Engineer: The target is a type II toxin-antitoxin system RelE/ParE family toxin from Gordonia sp.: MVDGVKPVEWRGDSSDVIRSLSEDLRDDLGYMLHQVQTDRTPSDFRPMPTVGAGVYELRASDSDGIARLMYIAKFAEAVYVLHVFQKKTQKTPQKDIDKAAKRLRDLMRERNG

The starting antibody Fv, numbered sequentially along each chain, is: VH: DVQLQESGPSLVKPSQTLSLTCSVTGDSISNGFWSWIRKFPGNRLEYMGYVLDDISTHYNPSLKSRISITRDTSKNQYYLDLNSVTTEDTATYYCANIDLDYWGQGTLVTVSA VL: DIVLTQSPATLSVTPGNSVSLSCRASQSVGSHLHWYQQKSHESPRLLIKFVSQSVSGIPSRFSGSGSGTDFTLSINSVETEDFGMYFCQQDLKKHLTFGGGTKLEIK

The two are predicted to dock like this:
Amino acid sequence: MVDGVKPVEWRGDSSDVIRSLSEDLRDDLGYMLHQVQTDRTPSDFRPMPTVGAGVYELRASDSDGIARLMYIAKFAEAVYVLHVFQKKTQKTPQKDIDKAAKRLRDLMRERNG
Amino acid sequence: DVQLQESGPSLVKPSQTLSLTCSVTGDSISNGFWSWIRKFPGNRLEYMGYVLDDISTHYNPSLKSRISITRDTSKNQYYLDLNSVTTEDTATYYCANIDLDYWGQGTLVTVSA
Amino acid sequence: DIVLTQSPATLSVTPGNSVSLSCRASQSVGSHLHWYQQKSHESPRLLIKFVSQSVSGIPSRFSGSGSGTDFTLSINSVETEDFGMYFCQQDLKKHLTFGGGTKLEIK
């Protein structure tokens, strides 16, 4: 903790999407991302094995909607944010699962050379 | 051995902007989230907010648009600006890391005509 | 907002006796509850993190317990240097909050 915060690597459009969220959704996801970056348990998350091993989803909601952030943090160099999106229901749409899965495959290819 | 030190005016007139600086040594401010806290007469503590970057920033809702917390990584400093102060903003102001295990010594700011 | 209610507001104790300070949260904070001491003219000092975890440099007479919404700071055999303010603090969610404090004073 004192030695710093593990950096975030934003994949695809994930940085642009989180910046476009309502202030409350962005701040909720940002704080939970801080918890991940400091090796703490985020306040509201779940595993996402349908995307890949070690992938998790942060969950935020407000009066205007639901936002989700999918990440993988098991690597020493960074927390990788794979996908950020909004949705109308609690179930994660297949399109968002597929997008995160593709970004994970791209990441693994880049890390393995 | 992270050290934090507040600096700024001890007296501010009503309706002016209160501006404080926190100087950090022993760690880079780009490696963490950094906070401002204040203690009112009567020993009540109020968390004012934190900064990391333009995505991961949060302000206490009670301070709304009056507060701005910013940073300058080249100087290893972060800043508090509190607009339109009143005598109710008289307090001892502390900088601290987000885990609140490293605190500055505090600086008393009196708002008086 | 998560409101932390501390009781009692003031606790008078003879040195050598043991005391317990209460903190109640308006909703569950899990284990994200921490305790601070603040003596006159000093900055707050972290005593106990995550409900019950010890902090380097803090005497073993300080201990914490509880879960969810009800938390206790215990001080065994209070010493004269322990007098001052005690605050609980939660950091489960982005709006960090403090309790109103308990003043520990000599009887």

Analyst: Every structure and binding outcome here is computed, not measured.

Engineer: Is complex formation favoured or disfavoured by light-chain D91→H with K94→Y?

Analyst: Disfavoured, in the prediction. In CDR-L3, D91 forms a salt bridge with target R40, while K94 pairs with D24 and D28 on a target helix. The variant gives up these complementary charges and cannot be placed reliably, so its contacts are unknown. The starting design remains the incumbent.

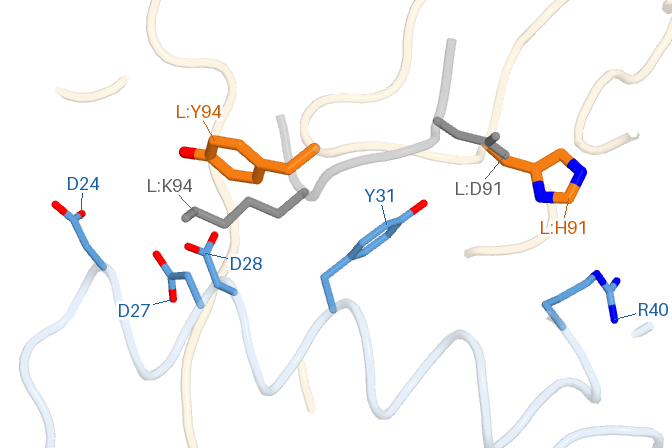
Light-chain D91→H and K94→Y, with old side chains gray, new ones orange, and target D24, D27, D28, Y31 and R40 blue. These views use one predicted model apiece and draw its polar contacts as dashes; the text goes by what most predictions agree on, which may be fewer bonds.

Engineer: Does binding survive heavy-chain G32→H intact?

Analyst: Yes, and it is predicted to improve. Glycine in CDR-H1 only grazes target V5, whereas histidine lies against both V2 and V5 in the target's N-terminal loop. The ring probably covers greasy surface that glycine leaves open. This variant becomes the incumbent.

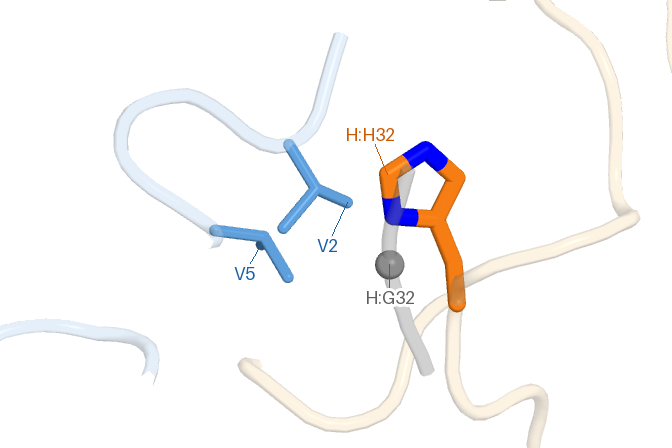
Heavy-chain G32→H beside target V2 and V5.

Engineer: Does heavy-chain D54→E with D99→S retain, exceed or fall short of the incumbent's binding?

Analyst: It falls short in the model. D54 in CDR-H2 pairs with target R19, and D99 in CDR-H3 with target R40. Neither replacement holds a lasting contact, although glutamate keeps the charge. Either loss could be responsible, and both changes are dropped.

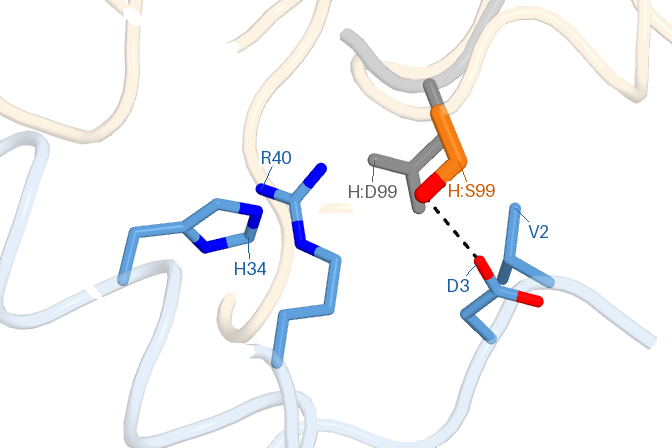
Heavy-chain D99→S with target V2, D3, H34 and R40.

Engineer: Do heavy-chain F33→D and light-chain D91→G favour the complex?

Analyst: Predicted formation is essentially unaffected. Heavy-chain 33, in CDR-H1, trades ring contact with target H34 for a hydrogen bond. Light-chain G91 loses the bridge to target R40, but its backbone still bonds to Y31 and adds Q35. Gains and losses may cancel, and the incumbent stays.

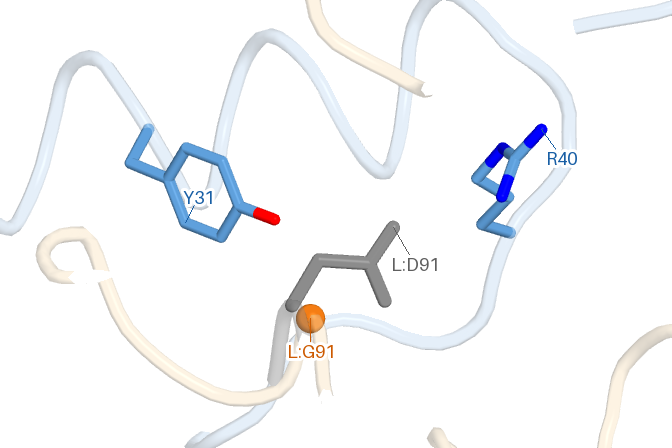
Light-chain D91→G near target Y31 and R40.

Engineer: Does binding hold up under heavy-chain D27→F with light-chain D91→M?

Analyst: No, it is predicted to weaken sharply. Heavy-chain D27 in CDR-H1 only brushes target V2, while light-chain D91 engages target Y31 and R40. Both acids become hydrophobic, but the model finds no trustworthy arrangement, so contacts cannot show which does the harm. Neither is kept.

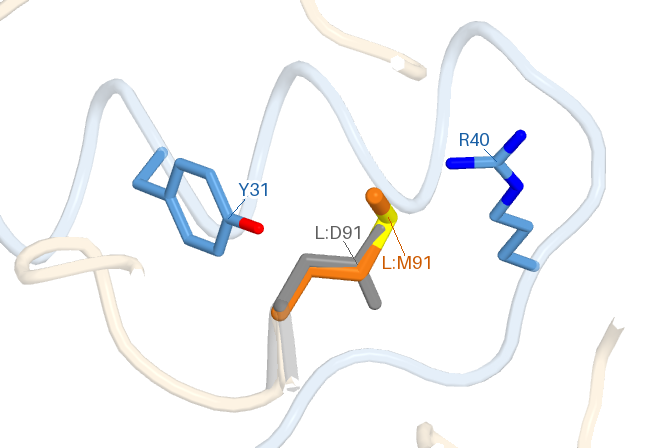
Light-chain D91→M with target Y31 and R40.

Engineer: How does heavy-chain S56→R with I98→L compare with the incumbent?

Analyst: It exceeds the incumbent's predicted binding by a wide margin. S56 in CDR-H2 hardly reaches target G30. Arginine lies over that glycine and hydrogen-bonds to its backbone and to Q37, plausibly because a glycine leaves the helix surface accessible. In CDR-H3, L98 keeps isoleucine's contact with target H34 but not Y31.

Elsewhere, heavy-chain N31 gains a backbone bond with target V5 and heavy-chain H58 bonds to target D27, while the bridge from heavy-chain D54 to target R19 disappears. The credit belongs to the pair, and both changes enter the incumbent.

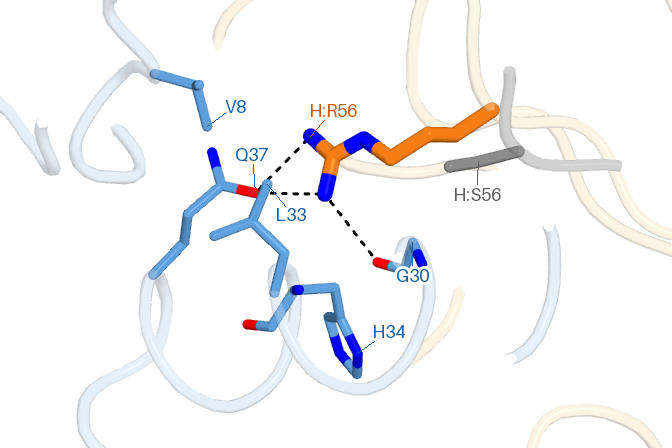
Heavy-chain S56→R among target V8, G30, L33, H34 and Q37.

Engineer: Is the complex favoured or disfavoured by light-chain D91→S alone?

Analyst: Neither, by the prediction. Serine keeps the backbone bond to target Y31 and loses the bridge to R40. The bond between heavy-chain N31 and target V5 also goes. That salt bridge seems dispensable, perhaps because heavy-chain D99 also pairs with target R40. The incumbent stands.

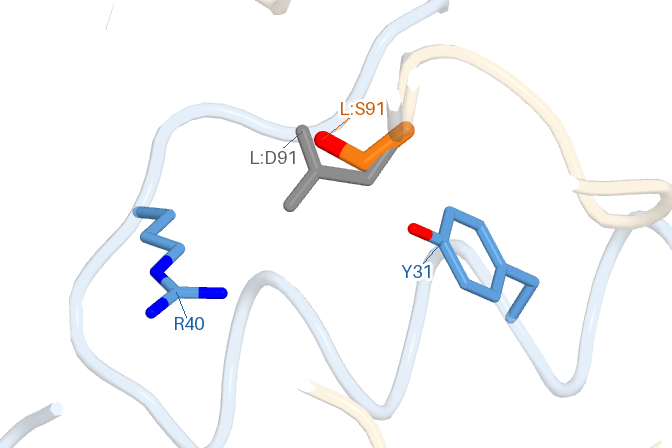
Light-chain D91→S beside target Y31 and R40.

Engineer: Does binding survive heavy-chain R56→N with light-chain F50→P?

Analyst: No, modelled binding is much weaker. Asparagine merely skims target G30, without arginine's hydrogen bonds, and heavy-chain H58 loses its bond to target D27. Proline loses phenylalanine's faint contact with target R40 and might also distort CDR-L2. The two effects cannot be separated, and both changes are discarded.

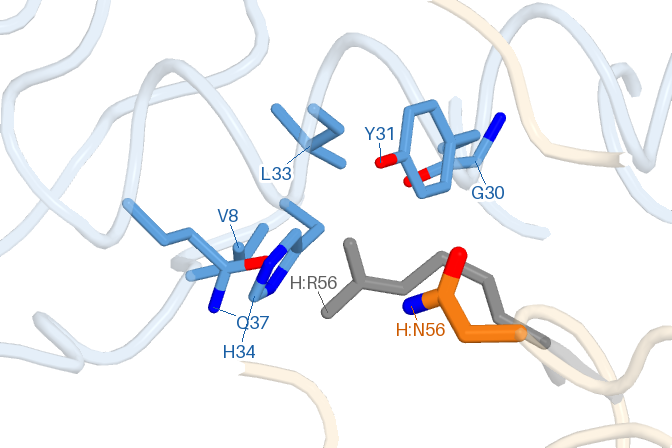
Heavy-chain R56→N with target G30, Y31, H34 and Q37.

Engineer: Does heavy-chain F33→H retain, exceed or fall short of the incumbent's binding?

Analyst: It exceeds it in the prediction. Histidine rests against target V5 and H34 as phenylalanine does, and adds a hydrogen bond to H34. Heavy-chain D99 now bonds to that target histidine too. A polar ring seems to combine the packing of phenylalanine with the bonding seen for aspartate. This is the new incumbent.

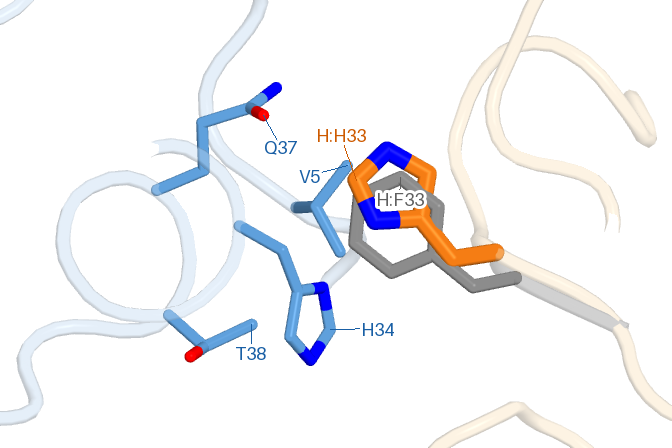
Heavy-chain F33→H near target V5, H34, Q37 and T38.

Engineer: Which way do heavy-chain Y102→R and light-chain K94→Y push complex formation?

Analyst: It is strongly disfavoured in the model. Heavy-chain Y102 in CDR-H3 leans on target V2; arginine finds no stable partner, and heavy-chain N31 and H33 lose hold of target V5. Light-chain Y94 still lies along target D27, D28 and Y31, but lacks lysine's bridges to D24 and D28 and its bond to the D24 backbone. Both sites may contribute, and the incumbent is unchanged.

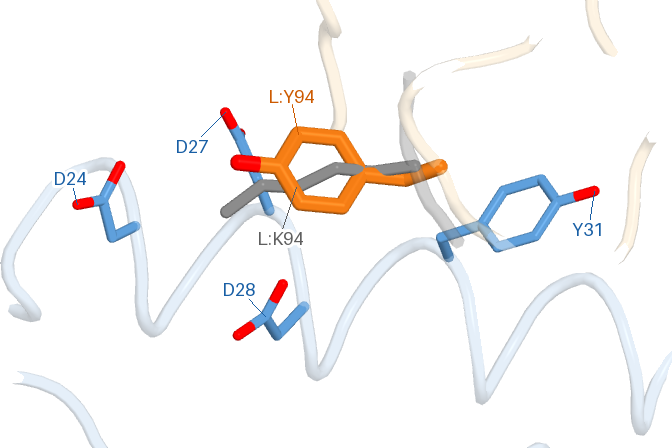
Light-chain K94→Y against target D24, D27, D28 and Y31.

Engineer: Does binding come through heavy-chain R56→S with D99→N intact?

Analyst: Yes, it is predicted to be about the same. Serine gives up target G30 and Q37 but hydrogen-bonds to D27, which heavy-chain H58 releases. Heavy-chain L52 moves against target G30. N99 replaces the salt bridge to target R40 with a hydrogen bond, keeps H34 and adds T38. Arginine at heavy-chain 56 thus looks replaceable in this setting, though the incumbent keeps it.

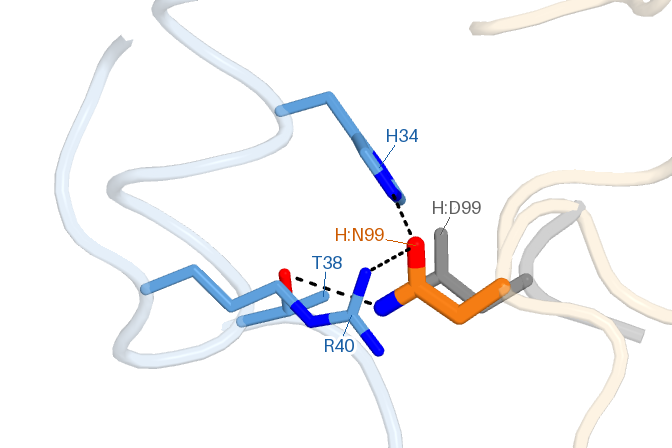
Heavy-chain D99→N, from the paired change, with target H34, T38 and R40.

Engineer: And how does heavy-chain D99→N alone compare?

Analyst: It retains the incumbent's predicted binding. The amide again bonds to target H34, T38 and R40, apparently making up for the lost charge. This also suggests that asparagine is not masking a large penalty from heavy-chain R56→S. With no gain, D99 stays.

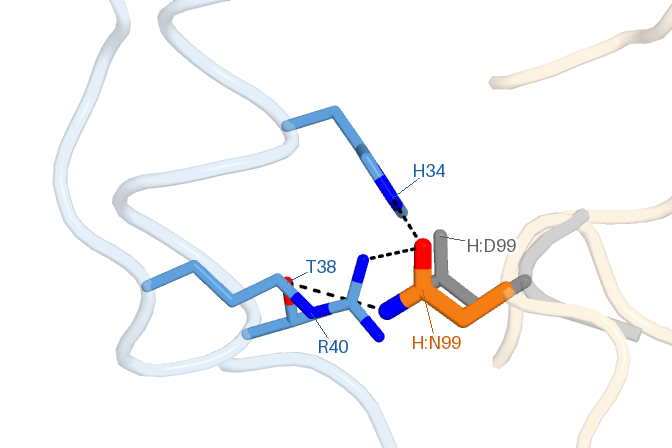
Heavy-chain D99→N alone, beside target H34, T38 and R40.

Engineer: Is the complex favoured or disfavoured by heavy-chain D99→Y?

Analyst: The model disfavours it. Tyrosine touches target H34, T38 and R40 and hydrogen-bonds to H34 and T38, yet makes no polar link to R40. Heavy-chain I55 also slips off target I18. Aspartate and asparagine both bond to R40, which may matter more than extra surface. The change is rejected.

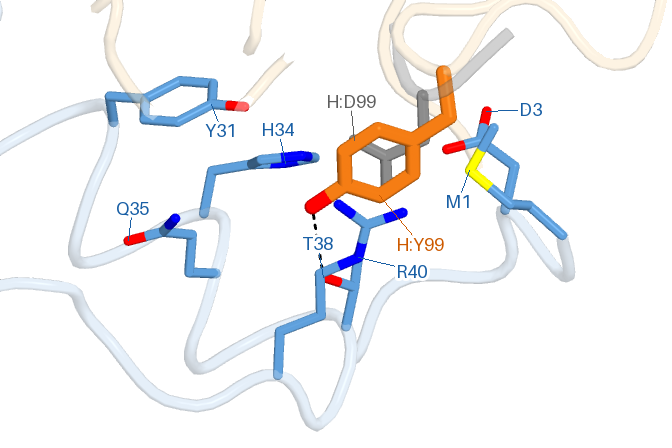
Heavy-chain D99→Y among target residues including H34, T38 and R40.

Engineer: Does binding survive light-chain D91→E with K94→F?

Analyst: No, it is expected to weaken. E91 preserves the links to target Y31 and R40 and adds a backbone bond to Q35. F94 stays against target D27, D28 and Y31 but cannot pair with D24 or D28. Losing lysine's charge is the likelier cause, though no variant isolates it. The incumbent holds.

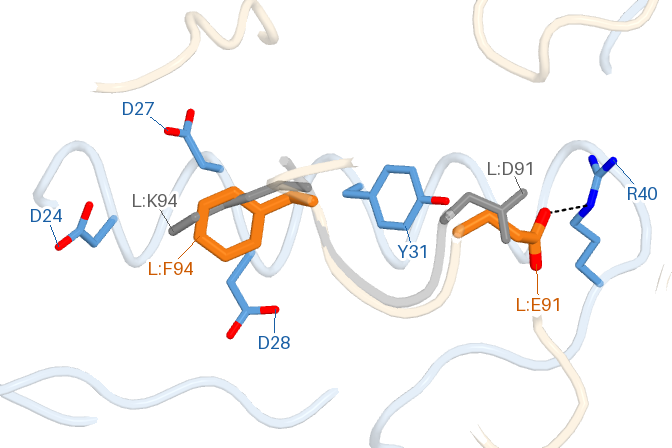
Light-chain D91→E and K94→F with target D24, D27, D28, Y31 and R40.

Engineer: Does heavy-chain Y102→D match, exceed or fall short of the incumbent?

Analyst: Its computed binding falls short. Aspartate loses tyrosine's contact with target V2. Heavy-chain N31 and H33 let go of target V5, and H33 loses its bond to target H34. Either charge at heavy-chain 102 comes with a looser N-terminal loop on the target, suggesting that the ring helps seat it. Y102 is retained.

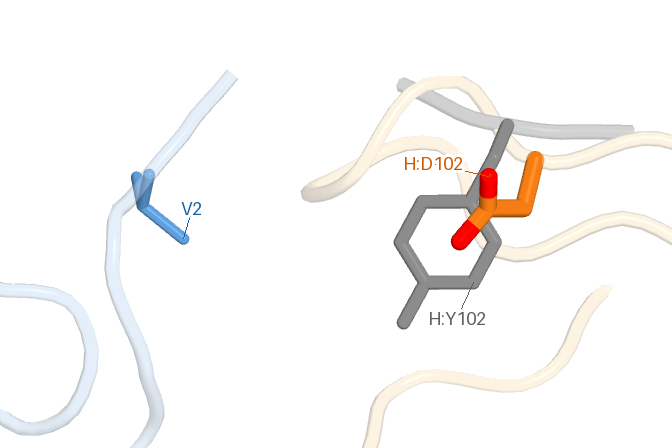
Heavy-chain Y102→D near target V2.

Engineer: Is complex formation helped or hindered by heavy-chain I55→T?

Analyst: Hindered, according to the prediction. Isoleucine in CDR-H2 nestles among target W10, S15, I18 and R19, while threonine reaches only R19. The smaller, more polar side chain probably leaves this largely hydrophobic patch underfilled. I55 stays.

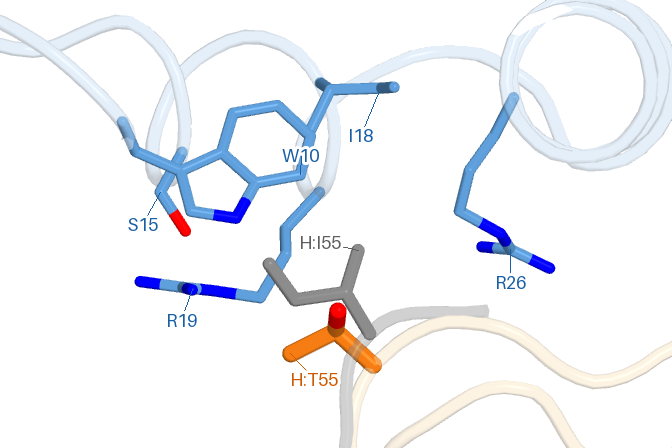
Heavy-chain I55→T with target W10, S15, I18, R19 and R26.

Engineer: Which design is best overall?

Analyst: The incumbent carrying heavy-chain G32→H, F33→H, S56→R and I98→L, with the light chain unchanged. Its interface is modelled with confidence, and its predicted binding is far better than the start's: VH: DVQLQESGPSLVKPSQTLSLTCSVTGDSISNHHWSWIRKFPGNRLEYMGYVLDDIRTHYNPSLKSRISITRDTSKNQYYLDLNSVTTEDTATYYCANLDLDYWGQGTLVTVSA VL: DIVLTQSPATLSVTPGNSVSLSCRASQSVGSHLHWYQQKSHESPRLLIKFVSQSVSGIPSRFSGSGSGTDFTLSINSVETEDFGMYFCQQDLKKHLTFGGGTKLEIK

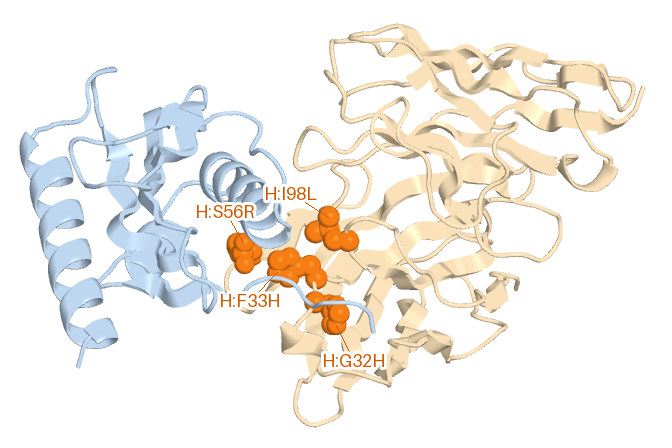
The final complex, with the target pale blue, the binder pale orange and side chains that differ from the start as orange spheres.

Engineer: What does this target want from a binder?

Analyst: The predictions favour covering the target helix that carries D24, D28, Y31 and H34. Its acidic end suits lysine at light-chain 94. Target Y31 is held by heavy-chain Y50, light-chain L96 and the backbone of light-chain 91, where a small or acidic residue appears tolerated. Target H34 suits a hydrogen-bonding ring at heavy-chain 33, with leucine at heavy-chain 98 alongside. Arginine at heavy-chain 56 reaches target G30 and Q37, although serine can serve.

Around that helix, they favour a compact partner for target R40, aspartate or asparagine, at heavy-chain 99, and hydrophobic isoleucine at heavy-chain 55 for target W10 and I18. Target V2 and V5 suit rings: tyrosine at heavy-chain 102 and histidine at heavy-chain 32, though the latter is not a firm contact in the final model.

They argue against charge at heavy-chain 102, tyrosine at heavy-chain 99 and threonine at heavy-chain 55. Aromatics at light-chain 94, histidine or methionine at light-chain 91 and proline at light-chain 50 also look risky, but that evidence comes only from paired changes.